# Side-chain replacements in a minibinder against a seryl-tRNA synthetase-like protein

The target was a bacterial seryl-tRNA synthetase-like protein.

Target sequence: MENNDRMKWEIVEHLGTISESKNHWTREVNIVSWNGREPKLDIRSWDPTHERMDRGSGTFTNEEAKTLSRILNEYYGGANK

Starting minibinder sequence: SDNKYLIIQKDQNGKGDYIIFIMDDDGDETFIADFKSKKEAKAFAKENYGVDASNFEHFAVEKIS

Predicted starting complex, target first:
């Protein structure tokens, strides 16, 4: 029986953590490859072991948005590297 | 032609509902439904996608195409 049905993902690069919940899930900005496809920017919450994920959509507090802005600028904009 | 996956998860960014969404090989998502209980989420997955999530505790990922 074919058992290649499991989705695979690889966090190719961790860009930063936006926030952490009380149960230690972290909302993160990463470069992620899904099933070996070209890595793309991905913003979502992960459990502490990065084996479980939440959906990527959602709303941000102002503080989360400011942190996200700094993370993205550091990576893409070259701001103050 | 691309693979699609049904994901069942307790929503960590919301009210704590049990959510179902689909993700593809590009990481693109489609929200499907949410439920107040594990039982409802499991039944929905079985009835609508043929997915047996009977052992679901916190997180399940199942290929549907």
């Amino acid at each position: 029986m074919e058992n290649n049905d499991r989705m695979k993902w690889e966090i190719v690069e961790h860009l930063g953590t936006i926030s952490e919940s009380k149960n230690h899930w972290t909302r993160e900005v990463n470069i992620v490859s899904w099933n070996g496809r070209e890595p793309k920017l991905d913003i979502r919450s992960w459990d502490p072991t990065h084996e479980r994920m939440d959906r990527g959509s959602g709303t941000f507090t102002n503080e989360e948005a400011k942190t996200l802005s700094r993370i993205l600028n550091e990576y893409y904009g070259g701001a103050n590297k | 032609s691309d693979n699609k996956y049904l994901i069942i998860q307790k929503d960590q960014n919301g009210k704590g509902d049990y959510i179902i969404f689909i993700m593809d090989d590009d990481g693109d998502e489609t929200f499907i439904a949410d439920f107040k209980s594990k039982k409802e989420a499991k039944a929905f997955a079985k009835e609508n996608y043929g997915v047996d999530a009977s052992n679901f505790e916190h997180f399940a990922v199942e290929k549907i195409s």

All structures and binding effects described here were computed, and none was measured.

## Step 1: E29R and F59M

The prediction for E29R with F59M was far worse binding. In the starting design, which served as the parent sequence, binder Glu29 on the third strand formed a salt bridge with target Arg44, lay against Arg55 and hydrogen-bonded to the Gly56 backbone. Binder Phe59, on the fourth strand, rested on target Trp9, Arg52 and Met53. The variant could not be placed reliably on the target. Putting an arginine beside two others was plausibly repulsive, although losing the aromatic ring may also have mattered. The parent sequence was kept.

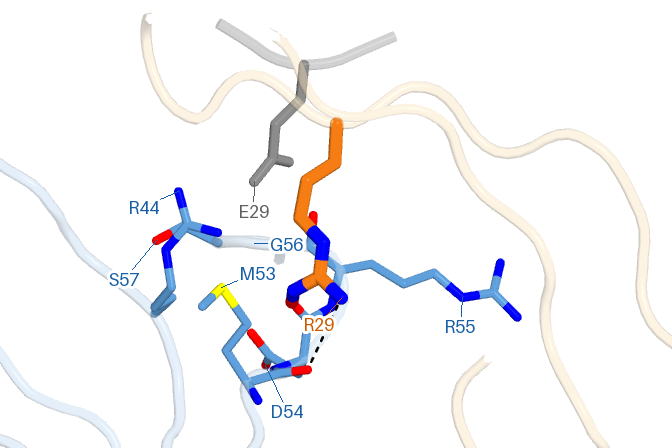
E29R near target Arg44, Arg55 and Gly56, with the old side chain in gray, the new one in orange and target residues in blue. Dashes in these pictures mark polar contacts in a single prediction; the discussion ignores those that don't recur across predictions.

## Step 2: D2Q and Q9L

For the D2Q and Q9L variant, the predicted strength of binding stayed about the same. Binder Asp2, in the N-terminal loop, had been salt-bridged to target Arg37, which glutamine only grazed. On the binder's first strand, Leu9 leaned on target Asp54 as Gln9 had, while binder Phe31 lost its packing against target Arg55. The Asp2 bridge therefore looked dispensable, unless leucine compensated for it. Neither replacement was adopted.

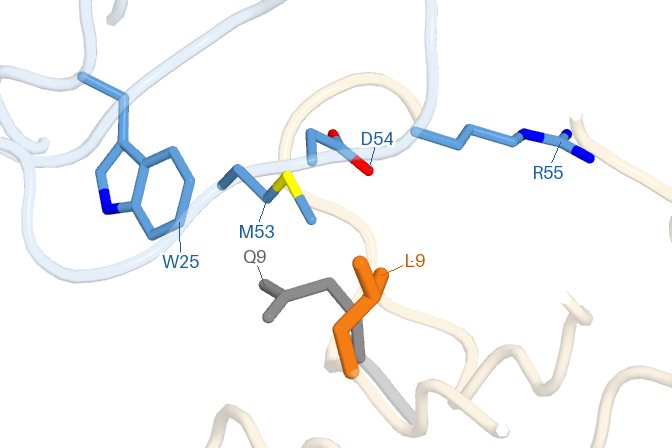
Q9L beside target Trp25, Met53, Asp54 and Arg55.

## Step 3: E29R and K63E

The variant carrying E29R and K63E showed a large loss in predicted affinity. Both replacements reversed a charge, and no trustworthy complex emerged. Binder Arg29 would have faced target Arg44 and Arg55, while glutamate replaced a fourth-strand lysine that had lain against target Asp5. E29R had now featured in two large losses, which made it the main suspect, though it was never tested alone. The parent sequence stood.

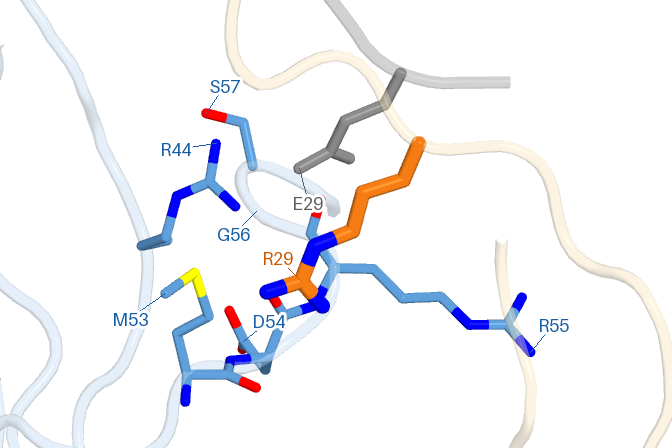
E29R among target Arg44, Asp54, Arg55 and Gly56.

## Step 4: Y5H and E29Q

With Y5H and E29Q, predicted binding weakened. Binder Tyr5, on the first strand, had covered target Met7 and hydrogen-bonded to Asn35, and histidine offered a smaller, more polar ring. Glutamine at binder position 29 kept glutamate's length but lacked the charge for a salt bridge with target Arg44. Either change could have been responsible, and the modelled binding mode was too uncertain to distinguish them. Both were discarded.

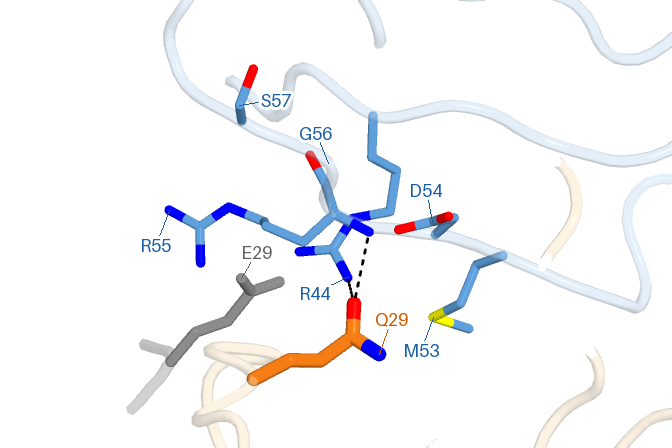
E29Q next to target Arg44, Arg55 and Gly56.

## Step 5: Y5D and F31L

Applied to this binder, Y5D and F31L were predicted to be roughly neutral. Binder Asp5 gave up the tyrosine's hydrogen bond to target Asn35, but touched Arg6 and Met7 and bonded to the Met7 backbone. On the binder's third strand, Leu31 lay against target Arg55 as phenylalanine had. The salt bridge to target Lys40 passed from binder Asp26 to Asp28, and binder Asn13 and Asp25 each lost a hydrogen bond. Gains and losses apparently balanced, and the parent sequence was retained.

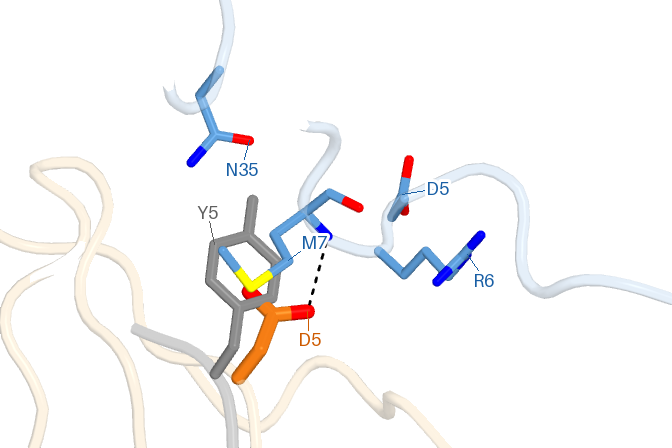
Y5D alongside target Arg6, Met7 and Asn35.

## Step 6: Y5Q

Next came Y5Q, and predicted affinity for the target worsened. Glutamine can form hydrogen bonds but has no broad ring to lay over target Met7, and the variant had no dependable docked arrangement. Yet aspartate had been tolerated here alongside F31L, so a ring was not strictly required. Its bond to the target backbone may have provided an alternative hold, but the contacts did not establish why glutamine fared differently. Tyrosine stayed.

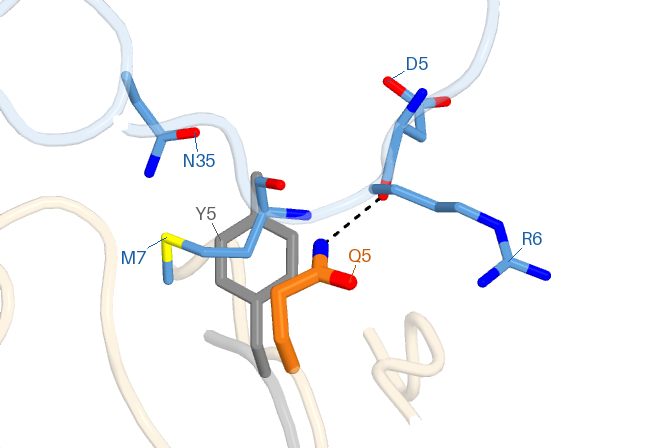
Y5Q near target Met7 and Asn35.

## Step 7: Y5G

For Y5G, the computed verdict was far worse binding. Glycine removed the side chain that had reached target Met7 and Asn35, and the position of the binder on the target became uncertain. Glycine also tends to destabilize β-strands, which may explain why the loss exceeded that with glutamine. The replacement was dropped.

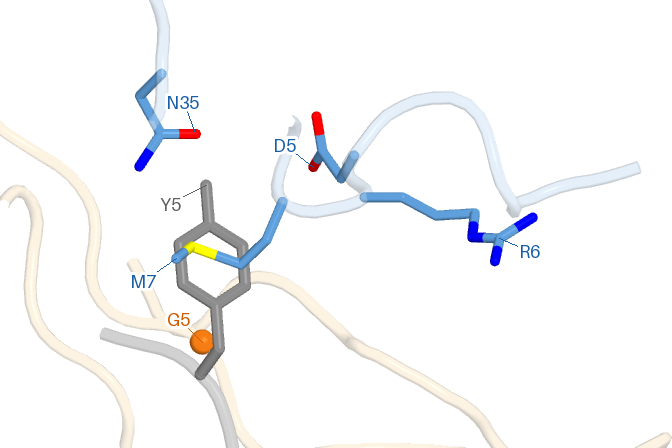
Y5G with target Asp5, Arg6, Met7 and Asn35.

## Step 8: D25E

For the D25E variant, modelled binding strength was essentially unchanged. Binder Asp25, in the loop between the second and third strands, had hydrogen-bonded to target Asn35 and formed a salt bridge with Arg37. Glutamate kept the bridge and engaged Asn35 through packing and a backbone hydrogen bond. Binder Tyr5 lost its own bond to that asparagine, and binder Asp28 took over the bridge to target Lys40 from Asp26. The loop seemed able to accommodate either acid, and the parent sequence remained in place.

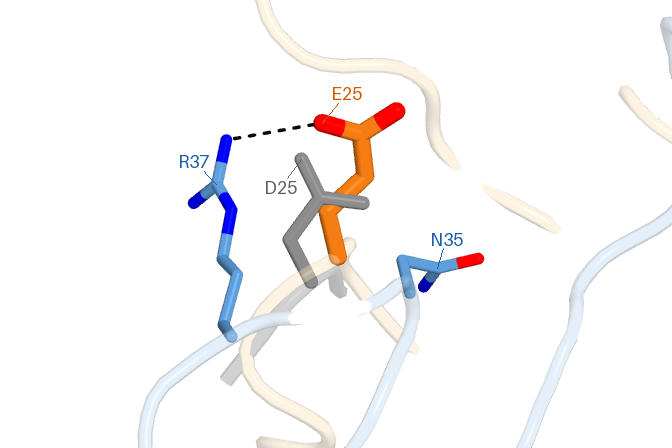
D25E beside target Asn35 and Arg37.

## Step 9: E29D

Variant E29D, modelled against the target, gave a large gain in predicted affinity. Shortening the side chain by one methylene moved its salt bridge from target Arg44 to Arg55, while preserving the packing on Arg55 and the hydrogen bond to the Gly56 backbone. Target Arg44 now made a backbone hydrogen bond with binder Gly27, and binder Gln12 gained a bond to target Trp25. Binder Gln9, Gln12 and Asn13 gave up some contacts with target Asp54 and Ser45.

The likely lesson was that both charge and reach mattered. Variants with arginine or glutamine here had fared poorly, and the shorter acid apparently fitted the Arg55–Gly56 loop better than the longer one. This variant became the parent sequence.

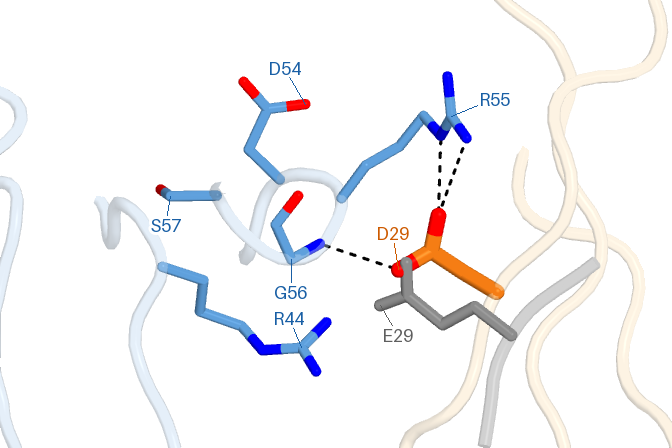
E29D among target Arg44, Arg55 and Gly56.

## Step 10: Q9E

With Q9E, binding was predicted to weaken. In the new parent sequence, binder Gln9 hydrogen-bonded to target Asp54. Glutamate has nearly the same shape, but it exchanged a donor amide for a negative charge next to that carboxylate. Since uncharged leucine had been tolerated in step 2, repulsion seemed a likelier cause than the missing bond alone. Glutamine was kept.

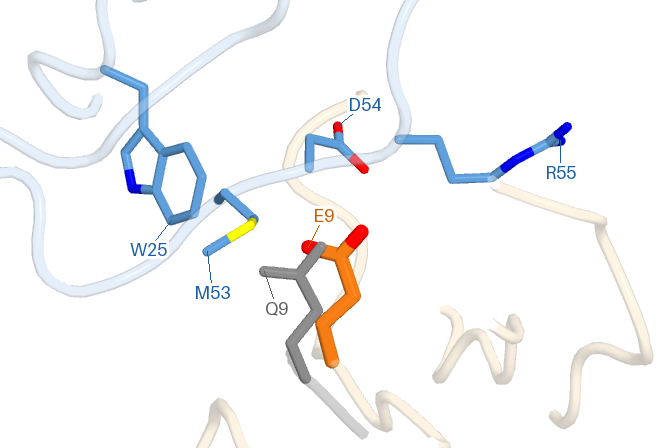
Q9E close to target Met53, Asp54 and Arg55.

## Step 11: Q9E and D17S

Together, Q9E and D17S were predicted to be detrimental to binding. Binder Glu9 again crowded target Asp54 with a like charge. Binder position 17, in a loop, made no persistent contact with the target as either aspartate or serine. Removing an acid there did not rescue the variant, consistent with a local clash of charges at position 9. Neither replacement went forward.

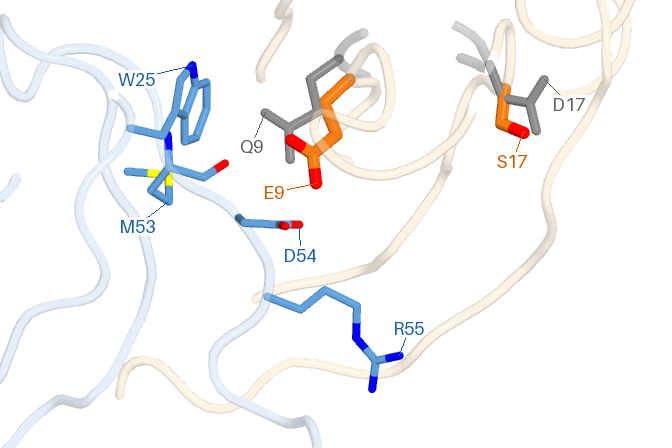
The Q9E and D17S variant, shown with target Trp25, Met53, Asp54 and Arg55.

## Step 12: Q12N and D25F

Q12N and D25F followed, and computed affinity fell. Binder Gln12, in the loop after the first strand, had hydrogen-bonded to target Asn23 and Trp25 and rested on the indole ring. The shorter asparagine only brushed Asn23. Binder Phe25 lay against target Asn35 and Arg37 and made a backbone bond with Asn35, but could not form a salt bridge. Binder Asp26 also lost its bridge to target Lys40. With polar contacts lost in both loops, the cost could not be assigned to either. The parent sequence was unchanged.

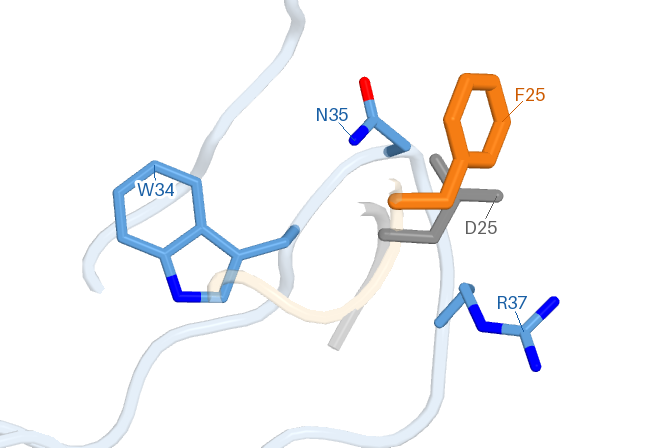
D25F against target Trp34, Asn35 and Arg37.

## Step 13: D2R and K63M

The call for D2R with K63M was far worse predicted binding. Binder Asp2 made little contact with target Arg37 in this parent sequence, but arginine brought a like charge close to it. Binder Met63 still touched target Asp5, without the salt bridge that Lys63 now made. Binder Asp25 also lost its bridge to target Arg37, and binder Gln12 its bond to target Asn23. Repulsion at Arg37 was a plausible contributor, showing how a marginal position might still do harm. The pair was rejected.

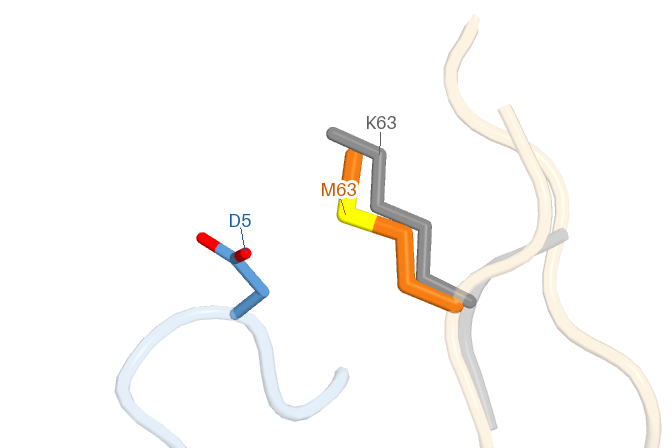
K63M beside target Asp5.

## Step 14: K63N

For the K63N variant, the expected strength of binding held about level. Asparagine stayed against target Asp5 but gave up the salt bridge. That ion pair evidently contributed little, as is common when water competes for both charges. This pointed toward D2R as the larger problem in step 13, although methionine itself was not tested alone. The parent sequence kept Lys63.

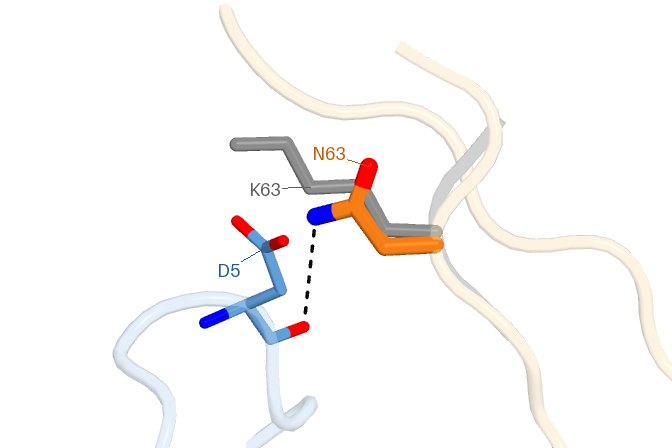
K63N next to target Asp5.

## Step 15: F21H and D26Q

The F21H and D26Q variant suffered a large drop in computed affinity. Binder Phe21, on the second strand, had spanned target Asp54 and Arg55, whereas histidine reached only Arg55. Binder Asp26, a loop residue, had bridged both target Arg37 and Lys40, whereas glutamine offered just a hydrogen bond to Lys40. The bridge from binder Asp29 to target Arg55 vanished too, as did the bonds from binder Gln9 to target Asp54 and from binder Gln12 to target Trp25. The disturbance thus spread beyond the two sites, and neither could be blamed alone. Both replacements were set aside.

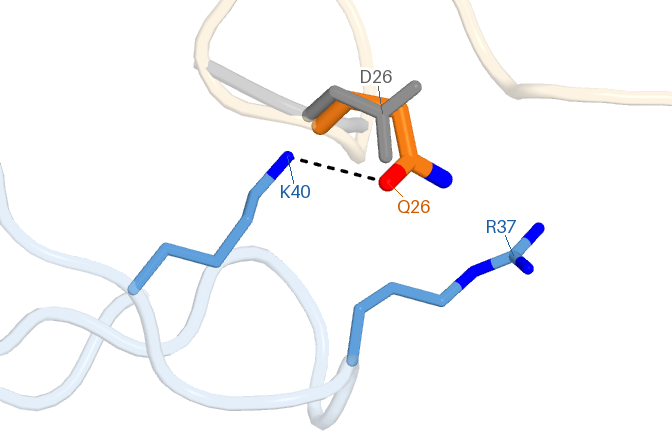
D26Q near target Arg37 and Lys40.

## Step 16: F31M and F59H

With F31M and F59H, modelled binding declined. Binder Met31 packed against target Arg55, which phenylalanine had scarcely reached in this parent sequence. Binder His59 kept contact with target Arg52 but exchanged packing on Met53 for a hydrogen bond to its backbone. That bond may not have repaid the lost nonpolar contact and the cost of stripping water from histidine, though the methionine could also have contributed. The parent sequence stood.

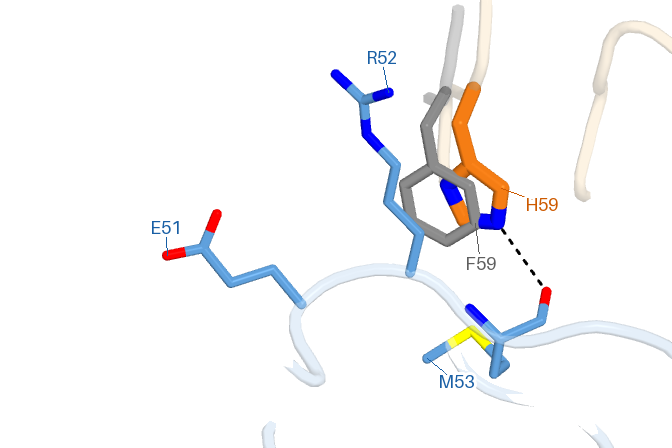
F59H with target Glu51, Arg52 and Met53.

## Step 17: V61I and K63N

In combination, V61I and K63N were predicted to be beneficial for binding. On the binder's fourth strand, Val61 had touched only target Met7, while isoleucine also reached Trp9 and Met53. Its extra carbon apparently filled out this hydrophobic patch while keeping the β-branching that suits a strand. Binder Asn63 again lay against target Asp5 without a salt bridge. Because K63N alone had been neutral, V61I was the likely source of the gain. It came despite binder Gln9 losing its bond to target Asp54 and binder Asp25 its bridge to target Arg37. Both replacements entered the parent sequence.

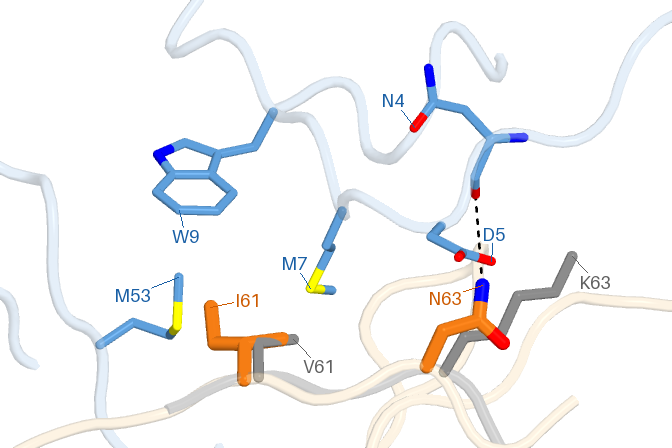
V61I and K63N against target Asp5, Met7, Trp9 and Met53.

## Step 18: Q9E

Q9E was tried on this parent sequence, and predicted affinity worsened. Binder Gln9 now hydrogen-bonded to the backbone of target Met53. Glutamate lost that bond and again sat close to target Asp54. Binder Asp29 gained a salt bridge with target Arg44, but this apparently did not offset the repulsion. The replacement was not kept.

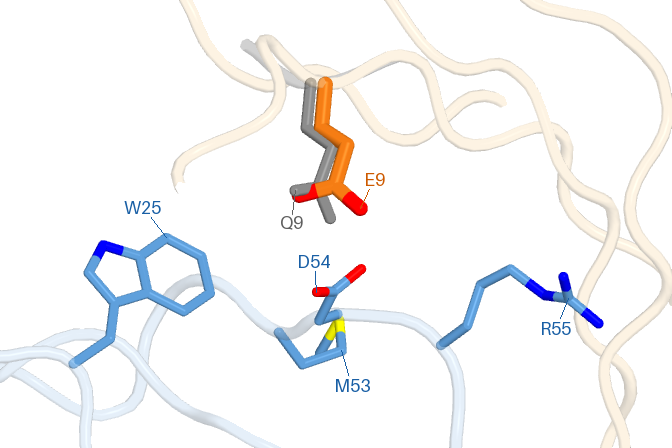
Q9E among target Trp25, Met53, Asp54 and Arg55.

## What the predictions favored

The best design carried E29D, V61I and K63N. It had a confidently modelled interface and was predicted to bind far better than the starting design.

Final minibinder sequence: SDNKYLIIQKDQNGKGDYIIFIMDDDGDDTFIADFKSKKEAKAFAKENYGVDASNFEHFAIENIS

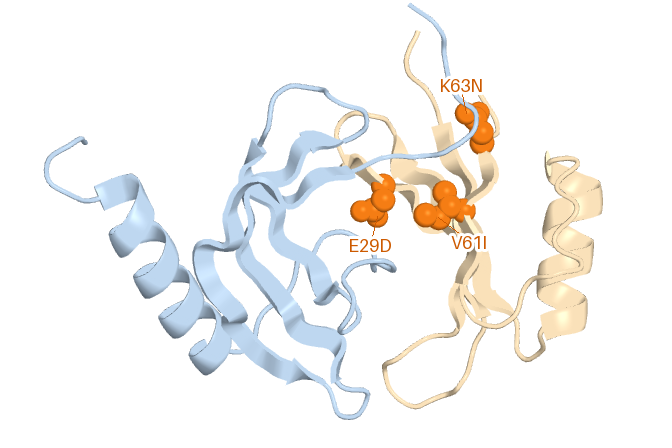
The final complex, with the target in pale blue, the binder in pale orange and the side chains that differ from the start as orange spheres.

The predictions favored acids facing the target's basic residues, above all a short aspartate at binder position 29 against target Arg55 and Gly56. Binder Asp26 paired with target Arg37 and Lys40, and position 25 accepted either acid. They also favored nonpolar cover for target Met7, Trp9 and Met53, most clearly from isoleucine at binder position 61. Binder Tyr5, Phe59 and the unvaried Met23 shared in covering that patch. Binder Phe21 on target Asp54 and Arg55, and binder Gln12 reaching target Asn23 and Trp25, looked worth preserving, although each was replaced only as part of a pair.

Binder position 9 was best left uncharged, while position 63 did not need a charge. The predictions argued against glutamate at position 9 beside target Asp54, against glycine or glutamine at position 5 and, on the evidence of paired replacements, against arginine at positions 2 and 29, where it faced the target's own arginines.